Designing a minibinder against TDP-4-oxo-6-deoxy-alpha-D-glucose-3,4-oxoisomerase

A site made largely of β-strands poses two chemical problems at once: exposed backbone groups need hydrogen-bond partners, and the greasy and charged side chains around them need compatible neighbors. Such a site on a bacterial enzyme, TDP-4-oxo-6-deoxy-alpha-D-glucose-3,4-oxoisomerase, was the target of an 81-residue minibinder. All structures and binding effects described here were computed predictions, not measurements.

Target sequence: MTKIINLPKITDPRGNLTFLQYPNQIPFEIERTFWTYDVPGGEIRGGHAYHKQEEIIIALSGSFDVVITNLDGSVEKYSLNRSYYGLYLPAKTWRHIENFSTNSLALHISSDAFSKDDYIRDFEYLKKLSNE

Starting binder: VNEGSLDMPKGPHILVIAIINNGPPTEEGRRRVVVEFAEEVLRKYLADDPVLELDSVEAFLLQPLPDRSIFPAPAPLRKKR

Predicted structure:
């Protein structure tokens, strides 16, 4: 479910280019992007899941850790530090981001427009939904 | 906290992430280089792909160093001029 997606990387004297589109590189059509940068040291971002939104998370600059909390309480950690690796998160995946480096830039590529009602902000509620 | 977002126009999208080495000193010049680079690459690697529509390409311009100014602006390729 959650997995690293290798994205095309094209190298040229001008620089490097990575691209992605549905369905060739990612499993959903892009409806929104959002990003966070200059996160103060020691701060955490995220700490929620989505009802239906899927996303790709990419480290455009610097590095950070995406931490997946499974329903049984076990934890998976993905360290992102390359712009050509995307972390795919399906819907109903509880996650937060920590350990931001100086100069880090986290890009989120989303399947849906912003919706406050799509957020799951209570981990116990997420567990309840999965038992139904 | 520094955050930004972009809702995409309707239609298919190719998202492009470019890191430009030794680019022009101005933002406008760097953006032009990104557009040219992206157009060239997409035509070459996606030639004859009927899904490839260059009407709406979103691009992020990254400066490797020393300037980390990030400009996740839409960079429509030549078909939208």
């Amino acid at each position: 479910m959650t997995k690293i997606i290798n994205l095309p990387k094209i190298t040229d004297p001008r620089g490097n280019l990575t691209f992605l589109q549905y369905p060739n590189q990612i499993p959903f059509e892009i409806e929104r992007t959002f990003w966070t940068y200059d996160v103060p040291g020691g701060e955490i971002r995220g700490g929620h899941a989505y009802h239906k939104q899927e996303e790709i998370i990419i480290a455009l600059s610097g590095s950070f850790d995406v931490v997946i909390t499974n329903l049984d309480g076990s934890v998976e950690k993905y360290s992102l530090n390359r712009s050509y690796y995307g972390l795919y998160l399906p819907a109903k995946t509880w996650r937060h981001i920590e350990n931001f480096s100086t100069n880090s830039l986290a890009l989120h590529i989303s399947s849906d427009a912003f919706s406050k009602d799509d957020y799951i902000r209570d981990f116990e509620y997420l567990k309840k939904l999965s038992n139904e | 906290v520094n955050e930004g977002s972009l809702d995409m126009p309707k239609g298919p999208h190719i998202l492009v992430i470019a890191i430009i080495n030794n680019g022009p000193p101005t933002e406008e010049g760097r953006r032009r280089v990104v557009v040219e680079f992206a157009e060239e690459v997409l035509r070459k690697y996606l030639a004859d792909d009927p899904v490839l529509e260059l009407d709406s390409v979103e691009a992020f311009l990254l400066q490797p160093l020393p300037d980390r100014s990030i400009f996740p602006a839409p960079a429509p390729l030549r078909k939208k001029r």

The binder's first strand paired with the target's backbone along T33 to Y37, its second strand paired along N16 to L20, and its helix lay over target I10, R14 and L17. Each round changed the parent sequence, meaning the best binder up to that point.

1. The first round combined N2K/V34A/E40D. Binder N2, in the first strand, packed on target Y37 and hydrogen-bonded to its backbone. In the helix, V34 had no steady contact and E40 formed a salt bridge with target R14. In predicted binding, the trio was an improvement and became the parent sequence. K2 kept the Y37 contacts and added a salt bridge to target D38, D40 still paired with R14, and A34 stayed clear. The new charge pair plausibly helped, although no change was tested alone.

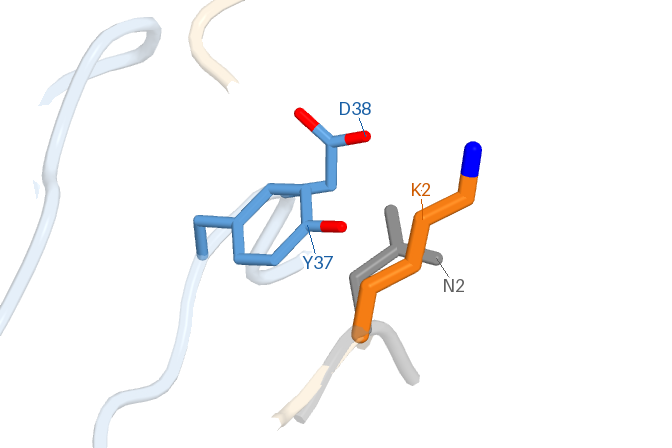
N2K beside target Y37 and D38, with the old side chain gray, the new one orange and target residues blue. The close-ups each come from a single predicted structure, whose polar contacts are dashed; a bond that most other predictions lack is treated as absent in the text.

2. H13F altered the second strand, where histidine only grazed target L20, Q21 and I30. The variant was computed to bind better than the parent sequence and was carried forward. F13 packed on I30, probably because a nonpolar ring suited that aliphatic side chain better than imidazole did.

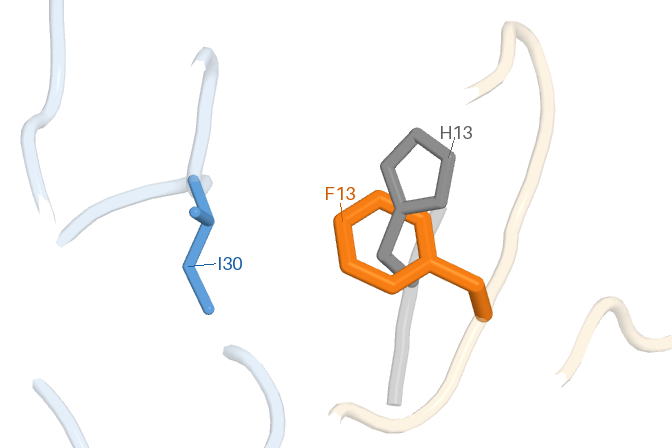
H13F beside target I30.

3. Next came L15D/F37Y/L77P. Binder L15 paired with the backbone of target L20 and packed on L20, I30 and I109. F37, in the helix, rested on target I10, D12 and R14 through L17, while L77 brushed target Q21. With these changes included, the binder was expected to underperform the parent sequence badly, and they were dropped. No reliable complex emerged. A charge among nonpolar residues, an extra hydroxyl or a proline in a strand could each have been responsible.

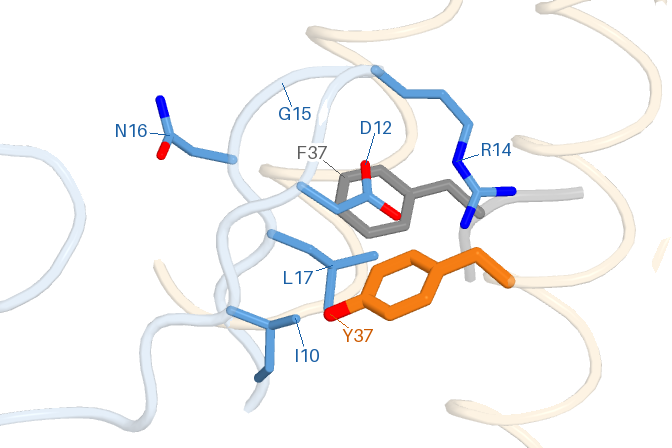
F37Y laid onto the parent's pose, with target I10, D12 and R14 through L17.

4. K2W replaced the binder lysine that lay against target Y37 and formed a salt bridge with D38. Under this change, predicted affinity fell sharply, so lysine stayed. Tryptophan kept the backbone bond and packed on both residues, but the salt bridge vanished. Aromatic bulk was apparently a poor substitute for positive charge beside the aspartate.

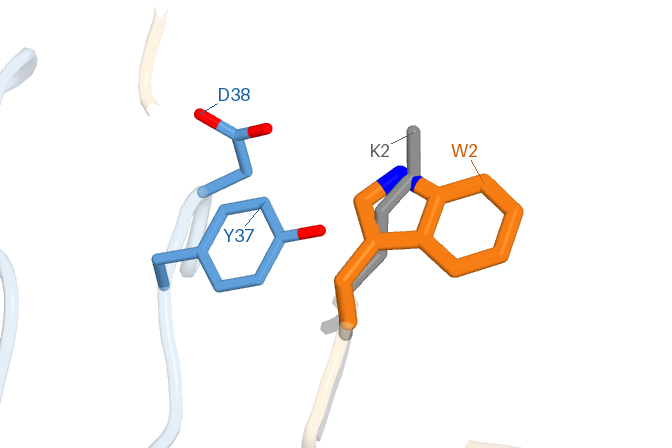
K2W beside target Y37 and D38.

5. L15E revisited the binder leucine that packed on target L20, I30 and I109. In modelled binding it was neither a gain nor a loss, and leucine was retained. Glutamate preserved the backbone bond and packing with L20 but lost I30 and I109, while binder M8 gained contacts with target R32 and T33. Backbone pairing may have mattered more here than the side chain.

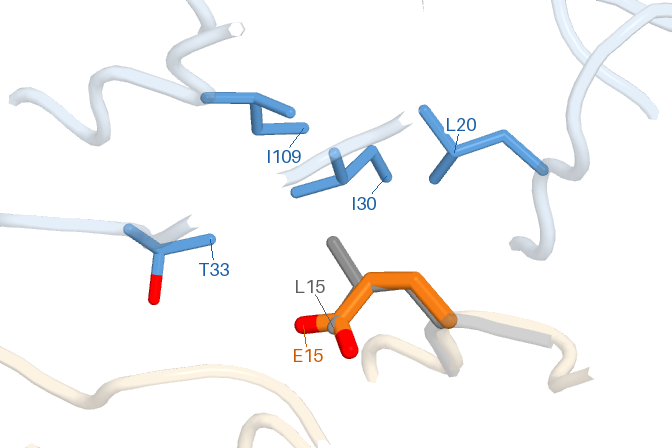
L15E among target L20, I30, T33 and I109.

6. F37D changed only the helix phenylalanine, whose ring covered target I10, D12 and R14 through L17. The prediction was far worse than for the parent sequence, which stood. The binder no longer found a credible position on the target. A small carboxylate presumably could not replace the ring's broad packing, and target D12 may have repelled it.

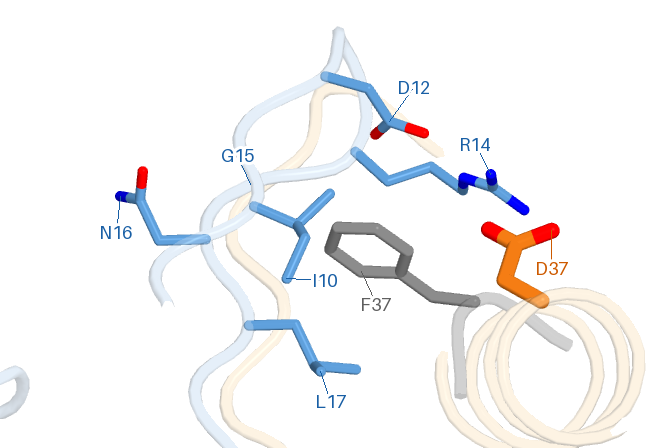
F37D laid onto the parent's pose, with target I10, D12 and R14 through L17.

7. L6A shortened a first-strand residue that hydrogen-bonded to the backbone of target T33 and packed on W35. With alanine there, the binder was expected to fall far short of the parent sequence, and the change was discarded. No dependable complex was obtained. Since alanine can make the same backbone bond, the likely loss was leucine's packing, against the tryptophan or within the binder.

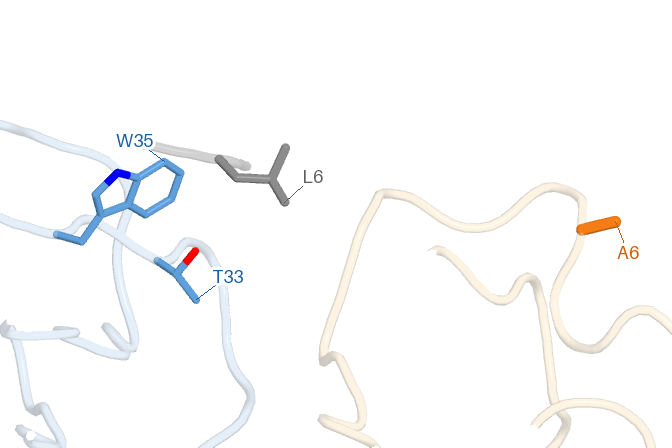
L6A laid onto the parent's pose, with target T33 and W35.

8. G23K added a side chain in a binder loop that had no steady target contact. Computed affinity went up, and the change joined the parent sequence. K23 also stayed off the target, but nearby binder N21 gained a hydrogen bond to the backbone of target P13, and binder M8 packed on target T33. The benefit seemed indirect, perhaps through a less flexible loop.

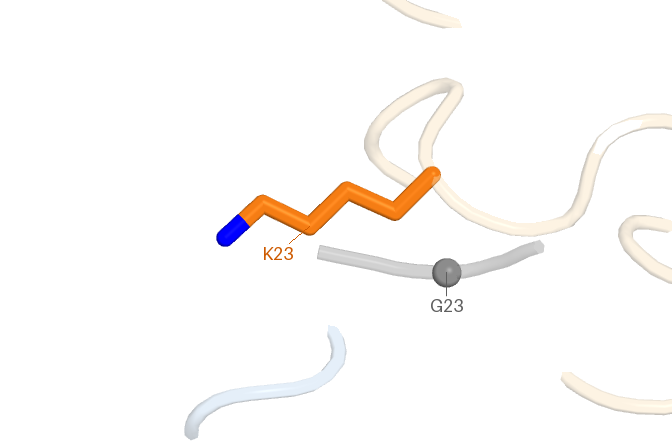
G23K, with no target residue close enough to be drawn.

9. D40V exchanged the helix aspartate that formed a salt bridge with target R14. For predicted binding it was a large step backward, and aspartate remained. Valine hardly reached the arginine. Both glutamate and aspartate had made this bridge, suggesting that negative charge was what the position needed.

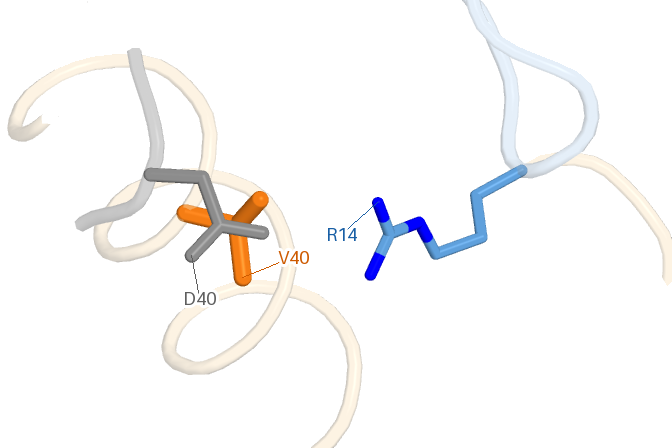
D40V beside target R14.

10. V1N altered the binder's amino terminus, where valine packed on target T36, V39 and R45. The variant was modelled as much worse than the parent sequence and was set aside. Asparagine still touched V39 and R45 and even hydrogen-bonded to R45, but it lost T36. Farther away, binder L62 lost target W35 and L105. The new polar bond apparently did not repay the lost nonpolar packing.

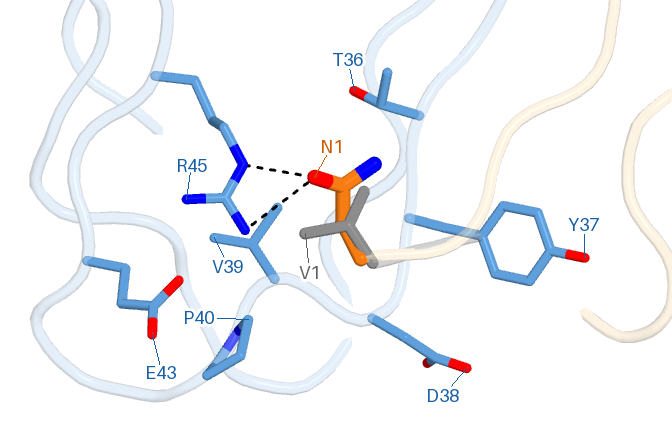
V1N near target T36, V39 and R45.

11. R68K changed a fifth-strand arginine that hydrogen-bonded to target S61. With lysine in place, the binder was expected to track the parent sequence closely, and arginine was kept. Lysine only skimmed target L60 and S61, so the hydrogen bond probably contributed little.

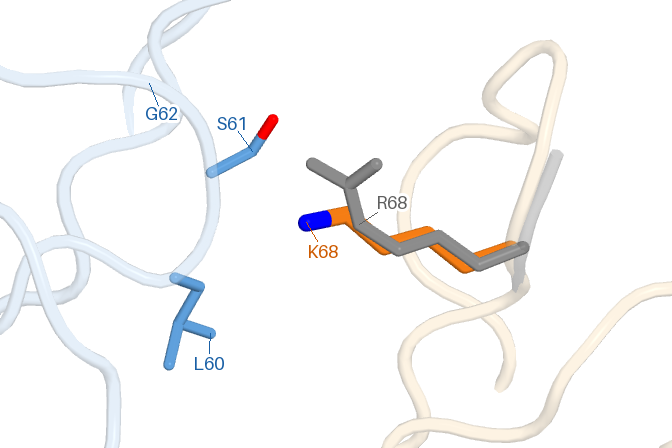
R68K near target L60, S61 and G62.

12. This round combined V1R/I20T/I70W. Binder V1 packed on target T36, V39 and R45, binder I20 just reached target R14, and binder I70 rested on target L60. Predicted affinity dropped steeply, and none of the changes was adopted. The complex could not be modelled with confidence. Arginine might have been repelled by R45, or tryptophan might have crowded L60, but the three effects could not be separated.

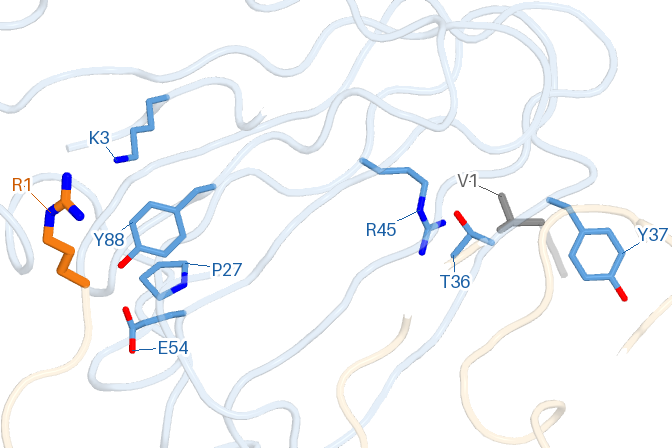
V1R laid onto the parent's pose, near target T36, Y37 and R45.

13. P72V replaced a fifth-strand proline that had no steady target contact in the parent sequence. In computed binding it was an improvement, and it was carried forward. V72 packed on target L107, while binder L42 and L65 gained contacts with target F19 and N103, respectively. Valine favors strands and restores the backbone NH that proline lacks, so it may have steadied the strand as well as adding nonpolar contact.

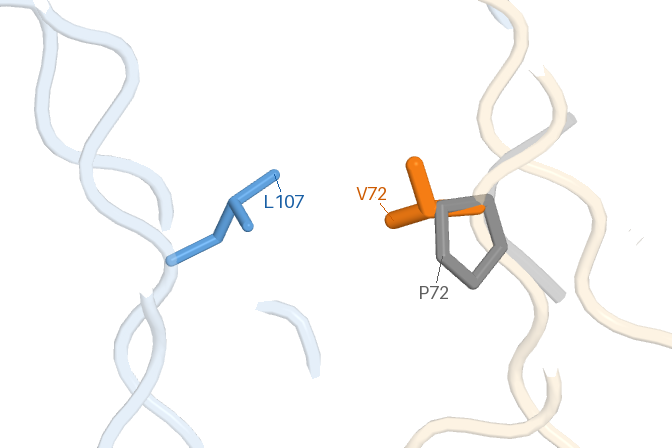
P72V beside target L107.

14. Q63R altered a fourth-strand glutamine that packed on target L105. The prediction was equivalent to that for the parent sequence, so glutamine stayed. Arginine kept L105, reached target Y37 and formed a salt bridge with target D38, while binder L65 lost target N103. The extra bridge may have added little because binder K2 already paired with D38.

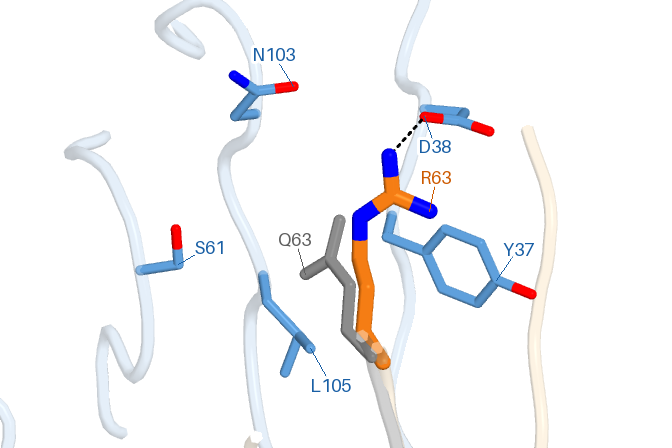
Q63R near target Y37, D38, N103 and L105.

15. I17T changed a second-strand residue that paired with the backbone of target T18 and packed on T18, L60 and L107. Carrying threonine, the binder was expected to perform about like the parent sequence, and the change was not taken up. Only the L107 contact disappeared at this position. Threonine, β-branched like isoleucine, probably preserved the strand's shape.

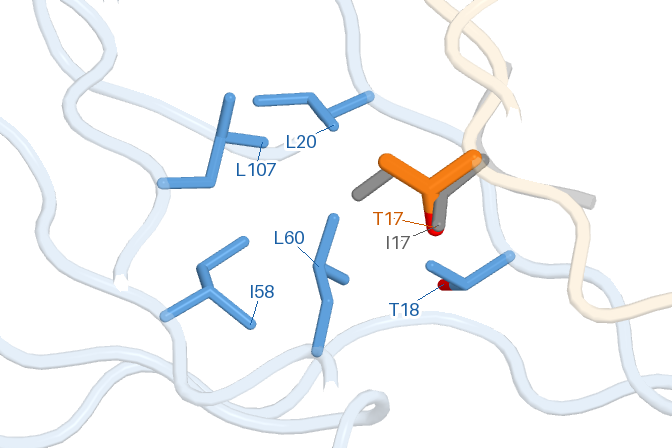
I17T among target T18, L60 and L107.

16. V1M returned to the terminal valine, which now packed on target T36, V39, P40 and R45. Modelled affinity held steady, and valine was retained. Methionine lost P40 but kept the rest, including the T36 contact that asparagine had given up. The position appeared to accept nonpolar side chains of differing shape.

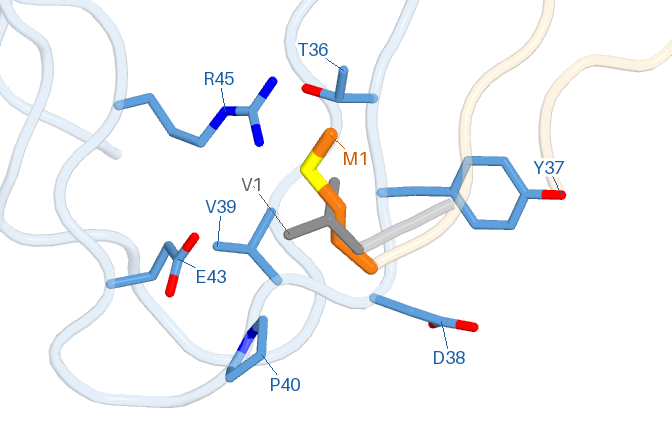
V1M near target T36, V39, P40 and R45.

The best design emerged from round 13 and carried N2K/H13F/G23K/V34A/E40D/P72V. It had a confidently modelled interface and was predicted to bind far better than the starting binder.

Final binder: VKEGSLDMPKGPFILVIAIINNKPPTEEGRRRVAVEFAEDVLRKYLADDPVLELDSVEAFLLQPLPDRSIFVAPAPLRKKR

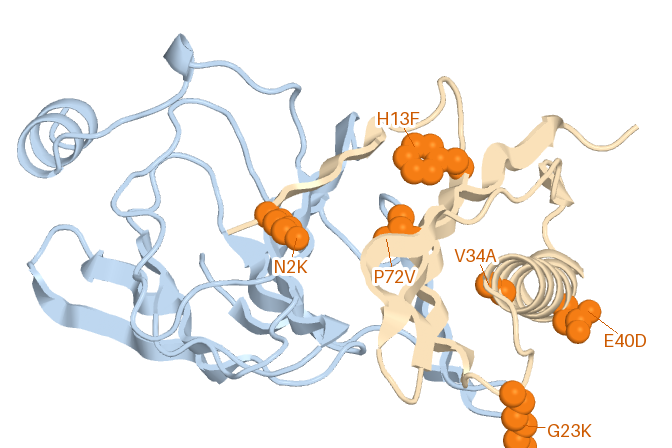
The final complex, with the target pale blue, the binder pale orange and side chains that differ from the start as orange spheres.

The predictions favored a binder that paired with both target strands and supported that pairing with nonpolar side chains: leucine at binder position 6 against target W35, phenylalanine at 37 over the surface from I10 to L17, and valine or methionine at 1 near T36 and V39. Phenylalanine at 13 against target I30 and valine at 72 against target L107 added to this, and lysine at 23 seemed to help indirectly. The favored charges were a lysine at binder position 2 for target D38 and an acid at 40 for target R14. Binder positions 15, 17, 63 and 68 each tolerated a substitution without gain. The changes to avoid, by these predictions, were shrinking L6, putting aspartate in place of F37, placing asparagine at position 1, and trading the charge of K2 or D40 for a hydrophobic side chain.